Target, a bacterial thioredoxin-like fold protein: MSPDKRKVEVFTEGCPRCEETVSLVRSLACENCEVTVWDVKAGCETNECRDKADDYGITYYPSVAVNGKLLDCSLRGENPTADTLRAAGIGT

Starting design, a 91-residue minibinder: SEDEREIRRFIRALERLLRIMELMRPDSPYARNLYILARNLLNKLRAGEISVEKFRQKKENFIDAWRVFDEEVGGESEEFREMREIMREVA

Structure prediction before any mutation:
Amino acid sequence: MSPDKRKVEVFTEGCPRCEETVSLVRSLACENCEVTVWDVKAGCETNECRDKADDYGITYYPSVAVNGKLLDCSLRGENPTADTLRAAGIGT
Amino acid sequence: SEDEREIRRFIRALERLLRIMELMRPDSPYARNLYILARNLLNKLRAGEISVEKFRQKKENFIDAWRVFDEEVGGESEEFREMREIMREVA
């Protein structure tokens, strides 16, 4: 049986506030967090990054999803804080 | 083909949903998100650039998002009843 890792996805356009959120997520992430950064500006080898963002309906960068669910702050177009990330389970 | 008919049925469903959501004037983050998802998927389907396999994956993704929206925002208004009927027809 494999351990259940918390899947954390960060969507970024490489902007300064995006970099701030990526850094915050990485600093809070523990060994039980699997962090993926989808950079829609730099892209992936395939069209995967933008396609993934479209599947979540991303309209604000940065946005964060935990275990496949977009955070409420991302839905509202707001940057996450350490408190909101911890409340979503990052770092626990 | 049957796959093409399924895609066309889903395109029509998305068009109907978008019309209802435009009338509702989404003022919740969940409603705005579902609206954007529907628009994104409709655009991709109309462009004809995705495979049947990708279509089925994205259809399942949209249906899951619809269920979350209905759970978080759903009500008893005629708009919600109509949306539920649309989604029942394609699920």

The site on the target comprised an acidic helical stretch (D51, D54, D55 and Y56), loop residues including G57, T59 and K69, and a helical patch formed by D72, L75 and R76. The binder's second helix ran across it, from P29 and Y30 at the L75 end to K44 at the acidic end, and its third helix contributed K58 and N61. All structures and binding changes described here were predicted by a computational model, not measured.

## Step 1: K54F

Seemingly, the K54F variant had a lower predicted affinity than the starting design. The binder's K54, on the third helix, had only grazed the target's D51, and the variant could not be placed with confidence. A positive charge near this acidic stretch may have helped even without close contact.

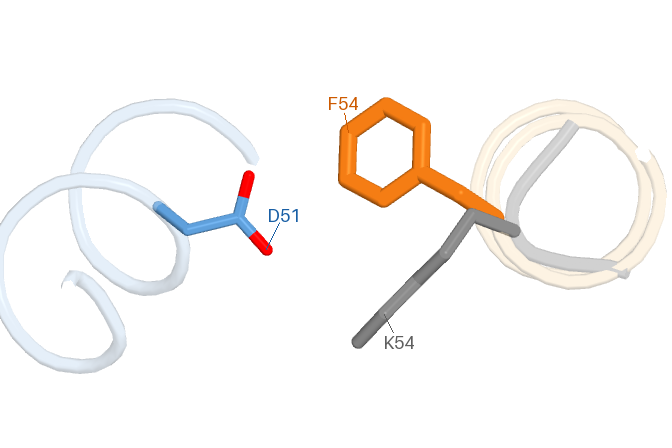
K54F overlaid on the earlier pose near target D51, with the old side chain gray, the new one orange and target residues blue, as in all close-ups. The close-ups each come from a single predicted structure, whose polar contacts are dashed; the text counts only contacts that most of the models share.

## Step 2: N33S

With N33S, computed affinity roughly held, so the starting design stayed. The binder's N33 had hydrogen-bonded to the backbone of the target's Y56 and rested against L75. Serine instead bonded to the target's G57 backbone and T59, and the pose shifted. The binder's P29 lost its packing, Y30 traded target D72 for R76, and K44 gained a salt bridge to target D55. The gains and losses apparently balanced.

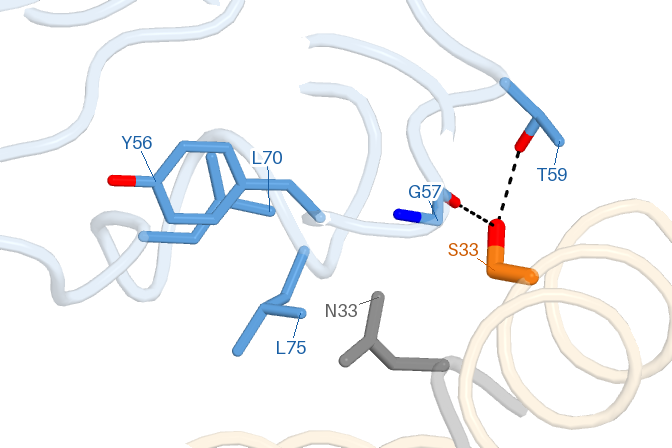
N33S with target Y56, G57, T59, L70 and L75.

## Step 3: N61H

Carrying N61H, the modelled complex appeared more stable than the starting one. On the third helix, histidine kept asparagine's hydrogen bond to the target's D55 backbone and added packing against D55 and Y56. Elsewhere, the binder's K58 and V68 gained packing while I36 and L37 lost some. The ring probably helped by covering more surface, and this became the best design so far.

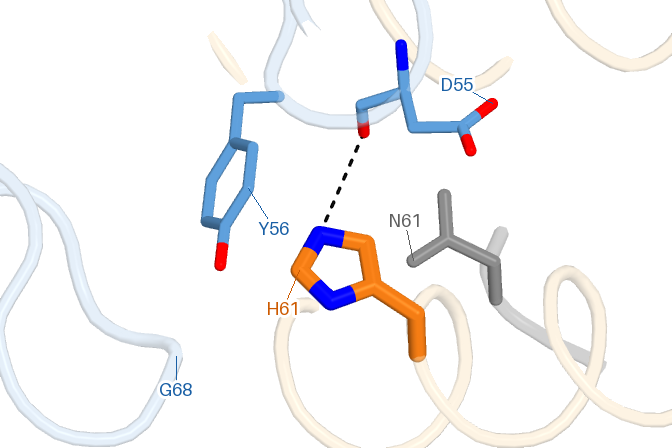
N61H with target D55, Y56 and G68.

## Step 4: N33Q

The N33Q variant's predicted affinity was far below that of the best design so far, and no reliable pose emerged. Glutamine offers the same amide as asparagine, one carbon farther out. That extra length may have left it unable to fit against the target's Y56 backbone and L75.

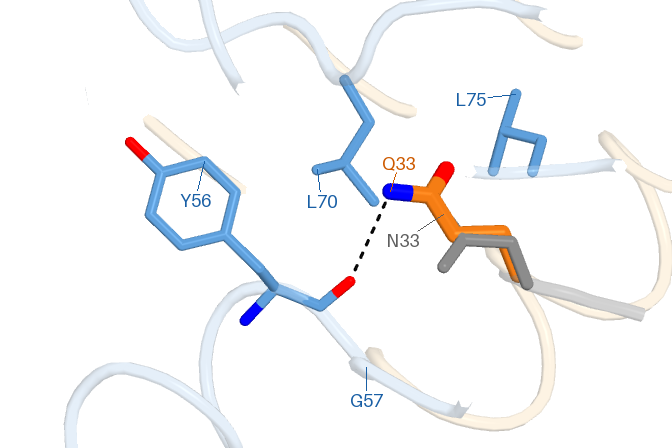
N33Q with target Y56, G57, L70 and L75.

## Step 5: P29E

As a result of P29E, computed affinity fell sharply. The binder's proline, at the start of the second helix, had lain against the target's L75 and R76. Glutamate might in principle pair with that arginine, but the model found no convincing arrangement. A charged, flexible side chain was probably a poor substitute for a compact nonpolar ring beside leucine.

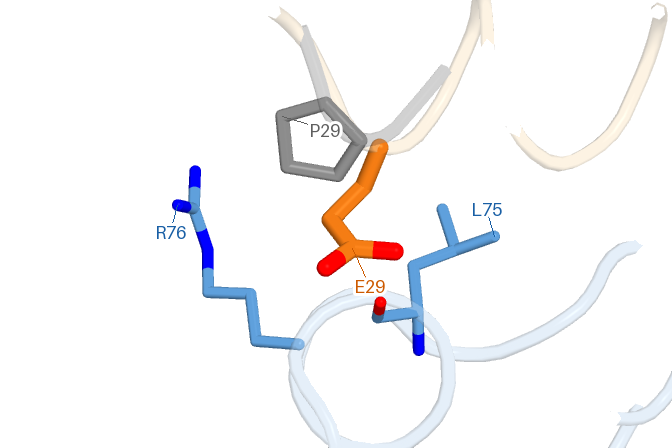
P29E overlaid on the earlier pose, with target L75 and R76.

## Step 6: E72M

With E72M, the predicted complex looked much less stable than the best design so far. The binder's E72, on the third helix, had only brushed the target's K69, and the variant's placement was uncertain. Losing the attraction between opposite charges may have mattered, though so light a contact does not explain so large a drop.

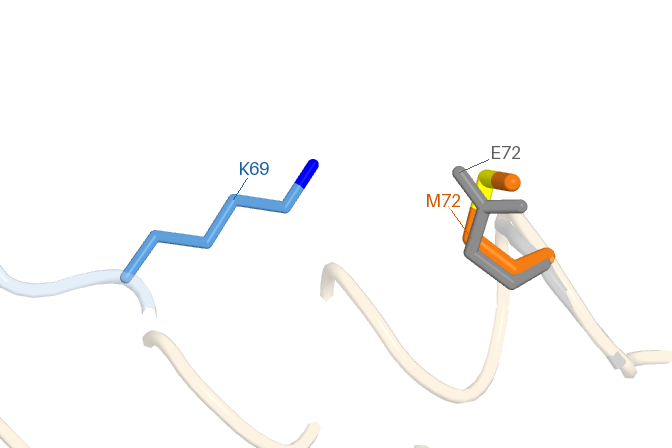
E72M overlaid on the earlier pose, with target K69.

## Step 7: K44R

The K44R variant was predicted to bind far more weakly than the best design so far. On the second helix, the binder's K44 had formed salt bridges with the target's D51, D54 and D55, bonded to the D51 backbone and packed against D54. Arginine kept the charge but yielded no trustworthy pose. Its broad, flat tip perhaps could not fit where lysine's small amino group had.

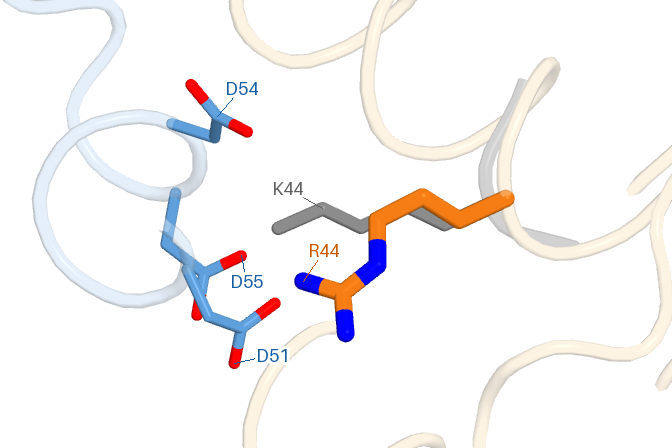
K44R overlaid on the earlier pose, with target D51, D54 and D55.

## Step 8: K58M

K58M lowered the computed affinity. Methionine preserved this third-helix residue's packing against the target's D55 but gave up its salt bridges to D51 and D55. The binder's K44 also lost its hold on target D54, and P29 left target L75. New contacts, including a salt bridge from binder K54 to target D55, apparently did not make up for these losses.

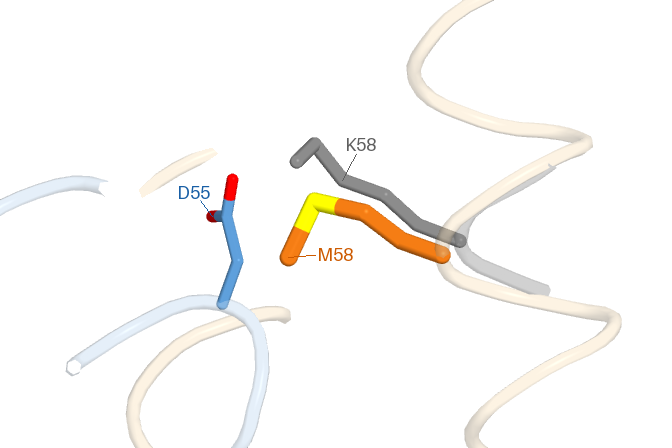
K58M beside target D55, with the old binder overlaid on the new pose.

## Step 9: Y30M

Carrying Y30M, the modelled complex appeared far less stable than the best design so far. The binder's Y30, early in the second helix, had hydrogen-bonded to the target's D72 and leaned on L75. The variant had no dependable pose. Methionine lacks both the hydroxyl and the rigid ring, and either loss could have been responsible.

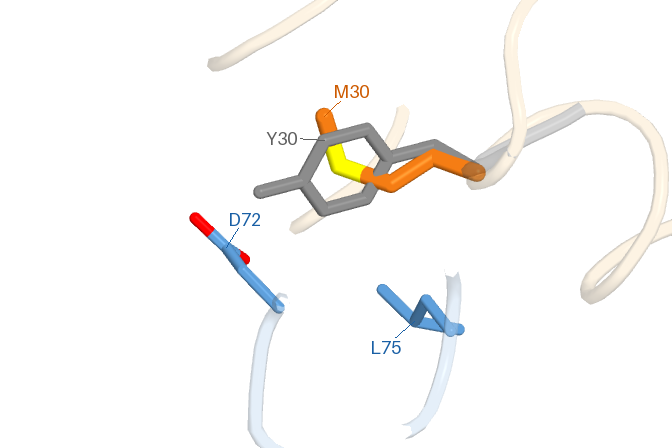
Y30M overlaid on the earlier pose, with target D72 and L75.

## Step 10: K44F

Predicted affinity for the K44F variant was far lower than for the best design so far, and its position on the target was unresolved. Phenylalanine could not replace lysine's salt bridges to the target's three aspartates. Taken with K44R, this suggested that the position needed both a positive charge and lysine's shape.

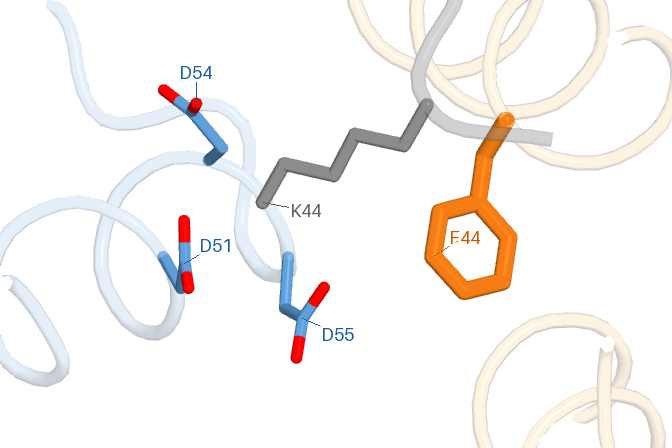
K44F with target D51, D54 and D55.

## Step 11: H61F

As a result of H61F, computed affinity increased. Phenylalanine gave up the hydrogen bond to the target's D55 backbone but still packed against D55 and Y56, and the binder's I36 regained contact with target T59. The bond was thus dispensable in the model, and a more hydrophobic ring probably suited the neighbouring tyrosine. F61 was carried forward.

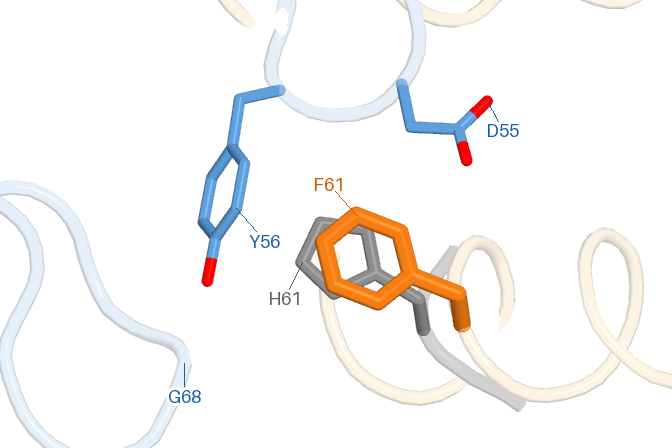
H61F with target D55, Y56 and G68.

## Step 12: L37I

With L37I, the predicted complex appeared more stable than the best design so far. In the middle of the second helix, leucine had by now packed only against the target's Y56, whereas isoleucine reached both D55 and Y56. The binder's N33 lost a hydrogen bond to the target's G57 backbone, and I36 left target T59. Branching nearer the backbone may have given a snugger fit, and I37 was kept alongside F61.

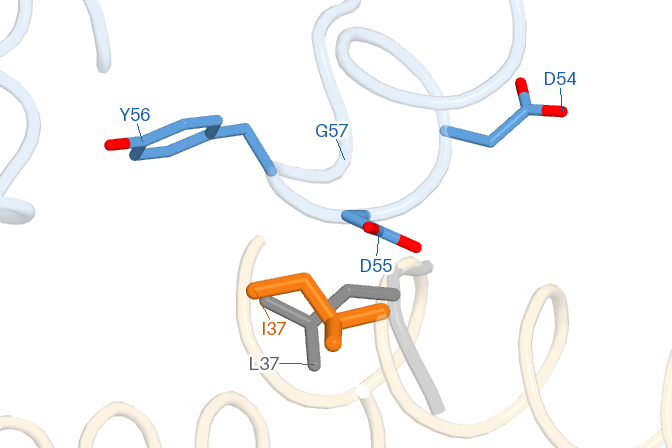
L37I with target D54, D55, Y56 and G57.

## Step 13: N33M

The N33M variant had a much lower predicted affinity than the best design so far. Methionine still touched the target's L75 but lost the hydrogen bond to the Y56 backbone. Since serine had been tolerated and glutamine had not, this position seemed to call for a short polar side chain that could bond to the target's backbone.

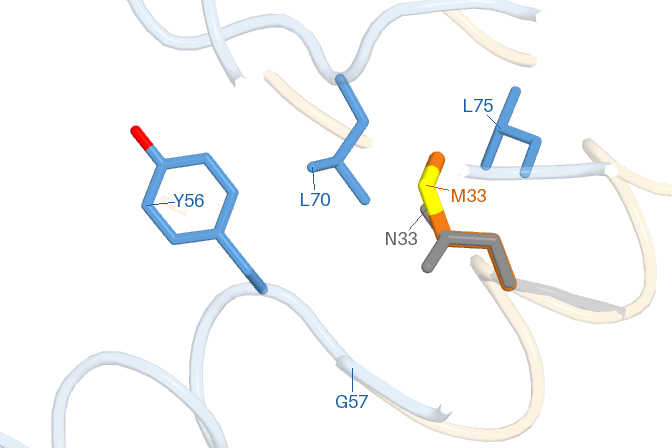
N33M with target Y56, G57, L70 and L75.

## Step 14: I36K

Following I36K, computed affinity decreased. The binder's I36, on the second helix, had rested on the target's G57, and lysine touched both G57 and T59. The added contact came with no salt bridge, so the new charge may have been partly shielded from water with nothing to compensate.

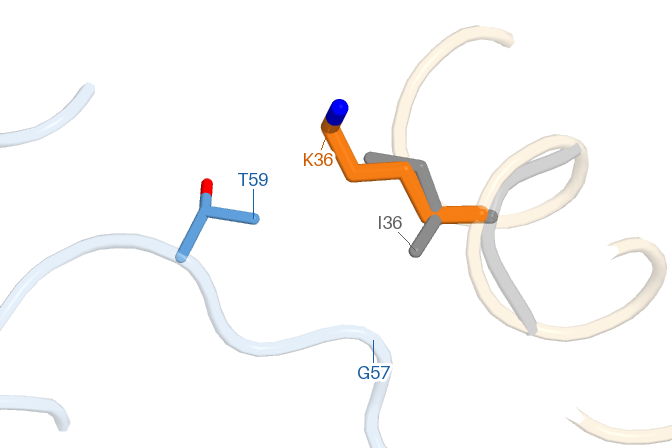
I36K with target G57 and T59.

## Step 15: N43R

Carrying N43R, the modelled complex appeared about as stable as the best design so far, and the replacement was not kept. Neither asparagine nor arginine at this second-helix position made a lasting contact with the target. An extra positive charge next to the binder's K44 seemingly offered little without a partner.

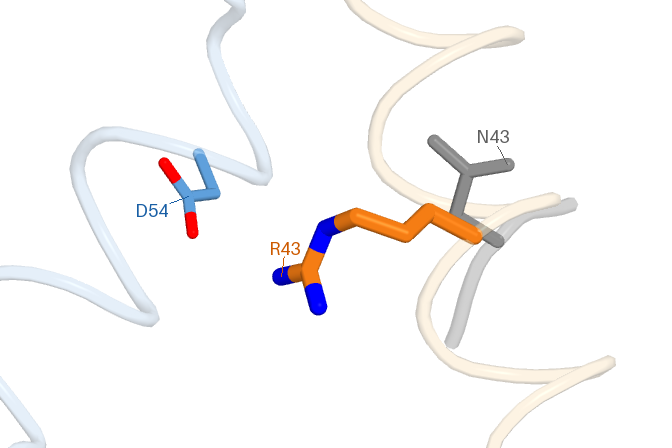
N43R with target D54.

## Step 16: K58R

The K58R variant's predicted affinity was far below that of the best design so far. The binder's K58 had bridged the target's D51 and D55, but with arginine the model settled on no clear pose. As at binder position 44, keeping the charge was not enough, perhaps because the bulkier tip fitted poorly between the aspartates.

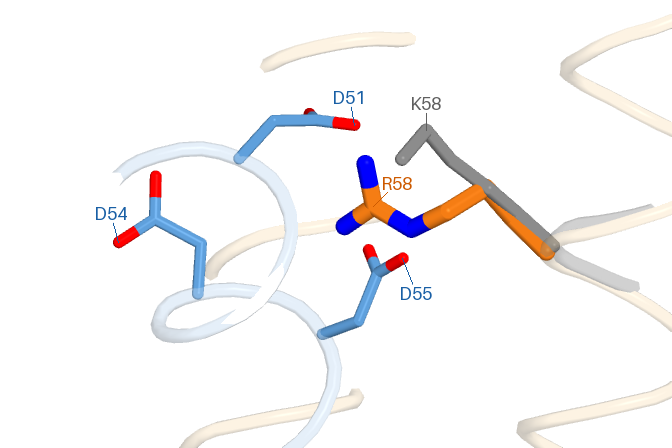
K58R overlaid on the earlier pose, with target D51, D54 and D55.

## Step 17: P29L

As a result of P29L, computed affinity went down. Leucine packed against the target's L75 and R76 just as proline had, and the binder's K44 even gained bonds to target D51 and D55, so the contacts do not explain the decline. Proline's rigidity at the start of the helix may have mattered, which would also fit the P29E result.

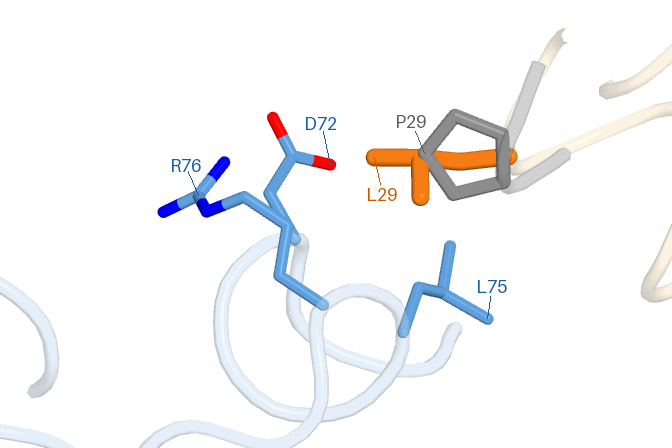
P29L with target D72, L75 and R76.

## Step 18: K58M

Carrying K58M, now alongside I37 and F61, the predicted complex appeared far less stable than the best design so far. The replacement again removed the charge that paired with the target's D51 and D55, and this time no credible pose remained. The drop was larger than in step 8, so its size seemed to depend on the surrounding design.

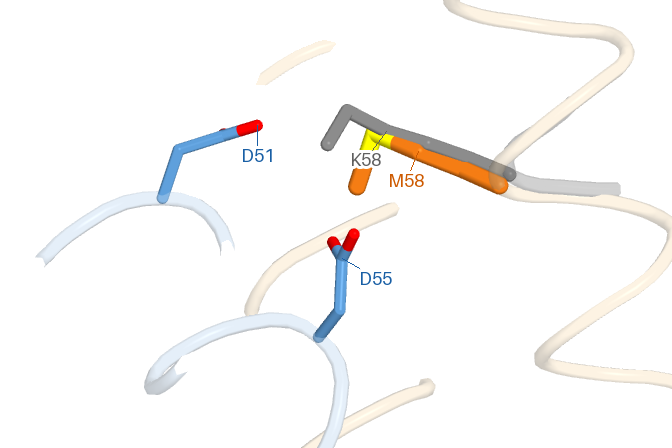
K58M overlaid on the earlier pose, with target D51 and D55.

## The final design

The best design overall came from step 12: SEDEREIRRFIRALERLLRIMELMRPDSPYARNLYIIARNLLNKLRAGEISVEKFRQKKEFFIDAWRVFDEEVGGESEEFREMREIMREVA

It differed from the start by L37I and N61F, the latter reached through histidine. Its predicted binding was far better than the starting design's, and its interface was modelled with confidence.

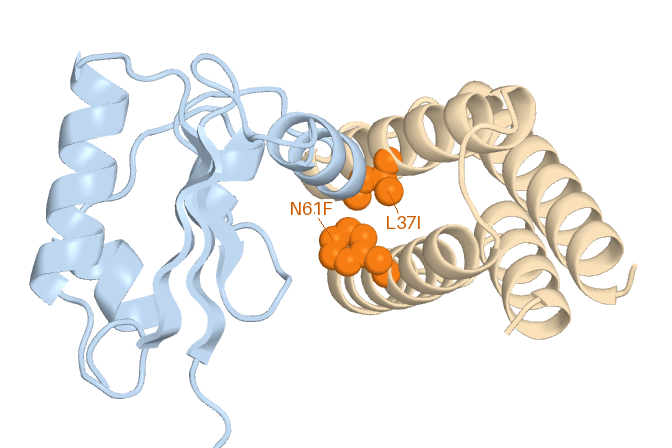
The whole final complex, with the target pale blue, the binder pale orange and the side chains that differ from the start as orange spheres.

## What the target wants from a binder

The predictions favored hydrophobic packing against the target's D55 and Y56, supplied by an aromatic ring at binder position 61 and isoleucine at 37. Next to these, they favored lysines at binder positions 44 and 58 to engage the target's D51, D54 and D55. Arginine and nonpolar replacements fared poorly at both.

Along the rest of the second helix, they favored a short polar residue at 33 for the target's backbone, isoleucine over lysine at 36, and P29 and Y30 against the target's L75 patch. At the edges, they favored keeping the binder's K54 and its E72, which formed a salt bridge with the target's K69 in the final model.

On these predictions, a designer should avoid lengthening residue 33, removing charges that face opposite charges on the target, and assuming that arginine can stand in for lysine.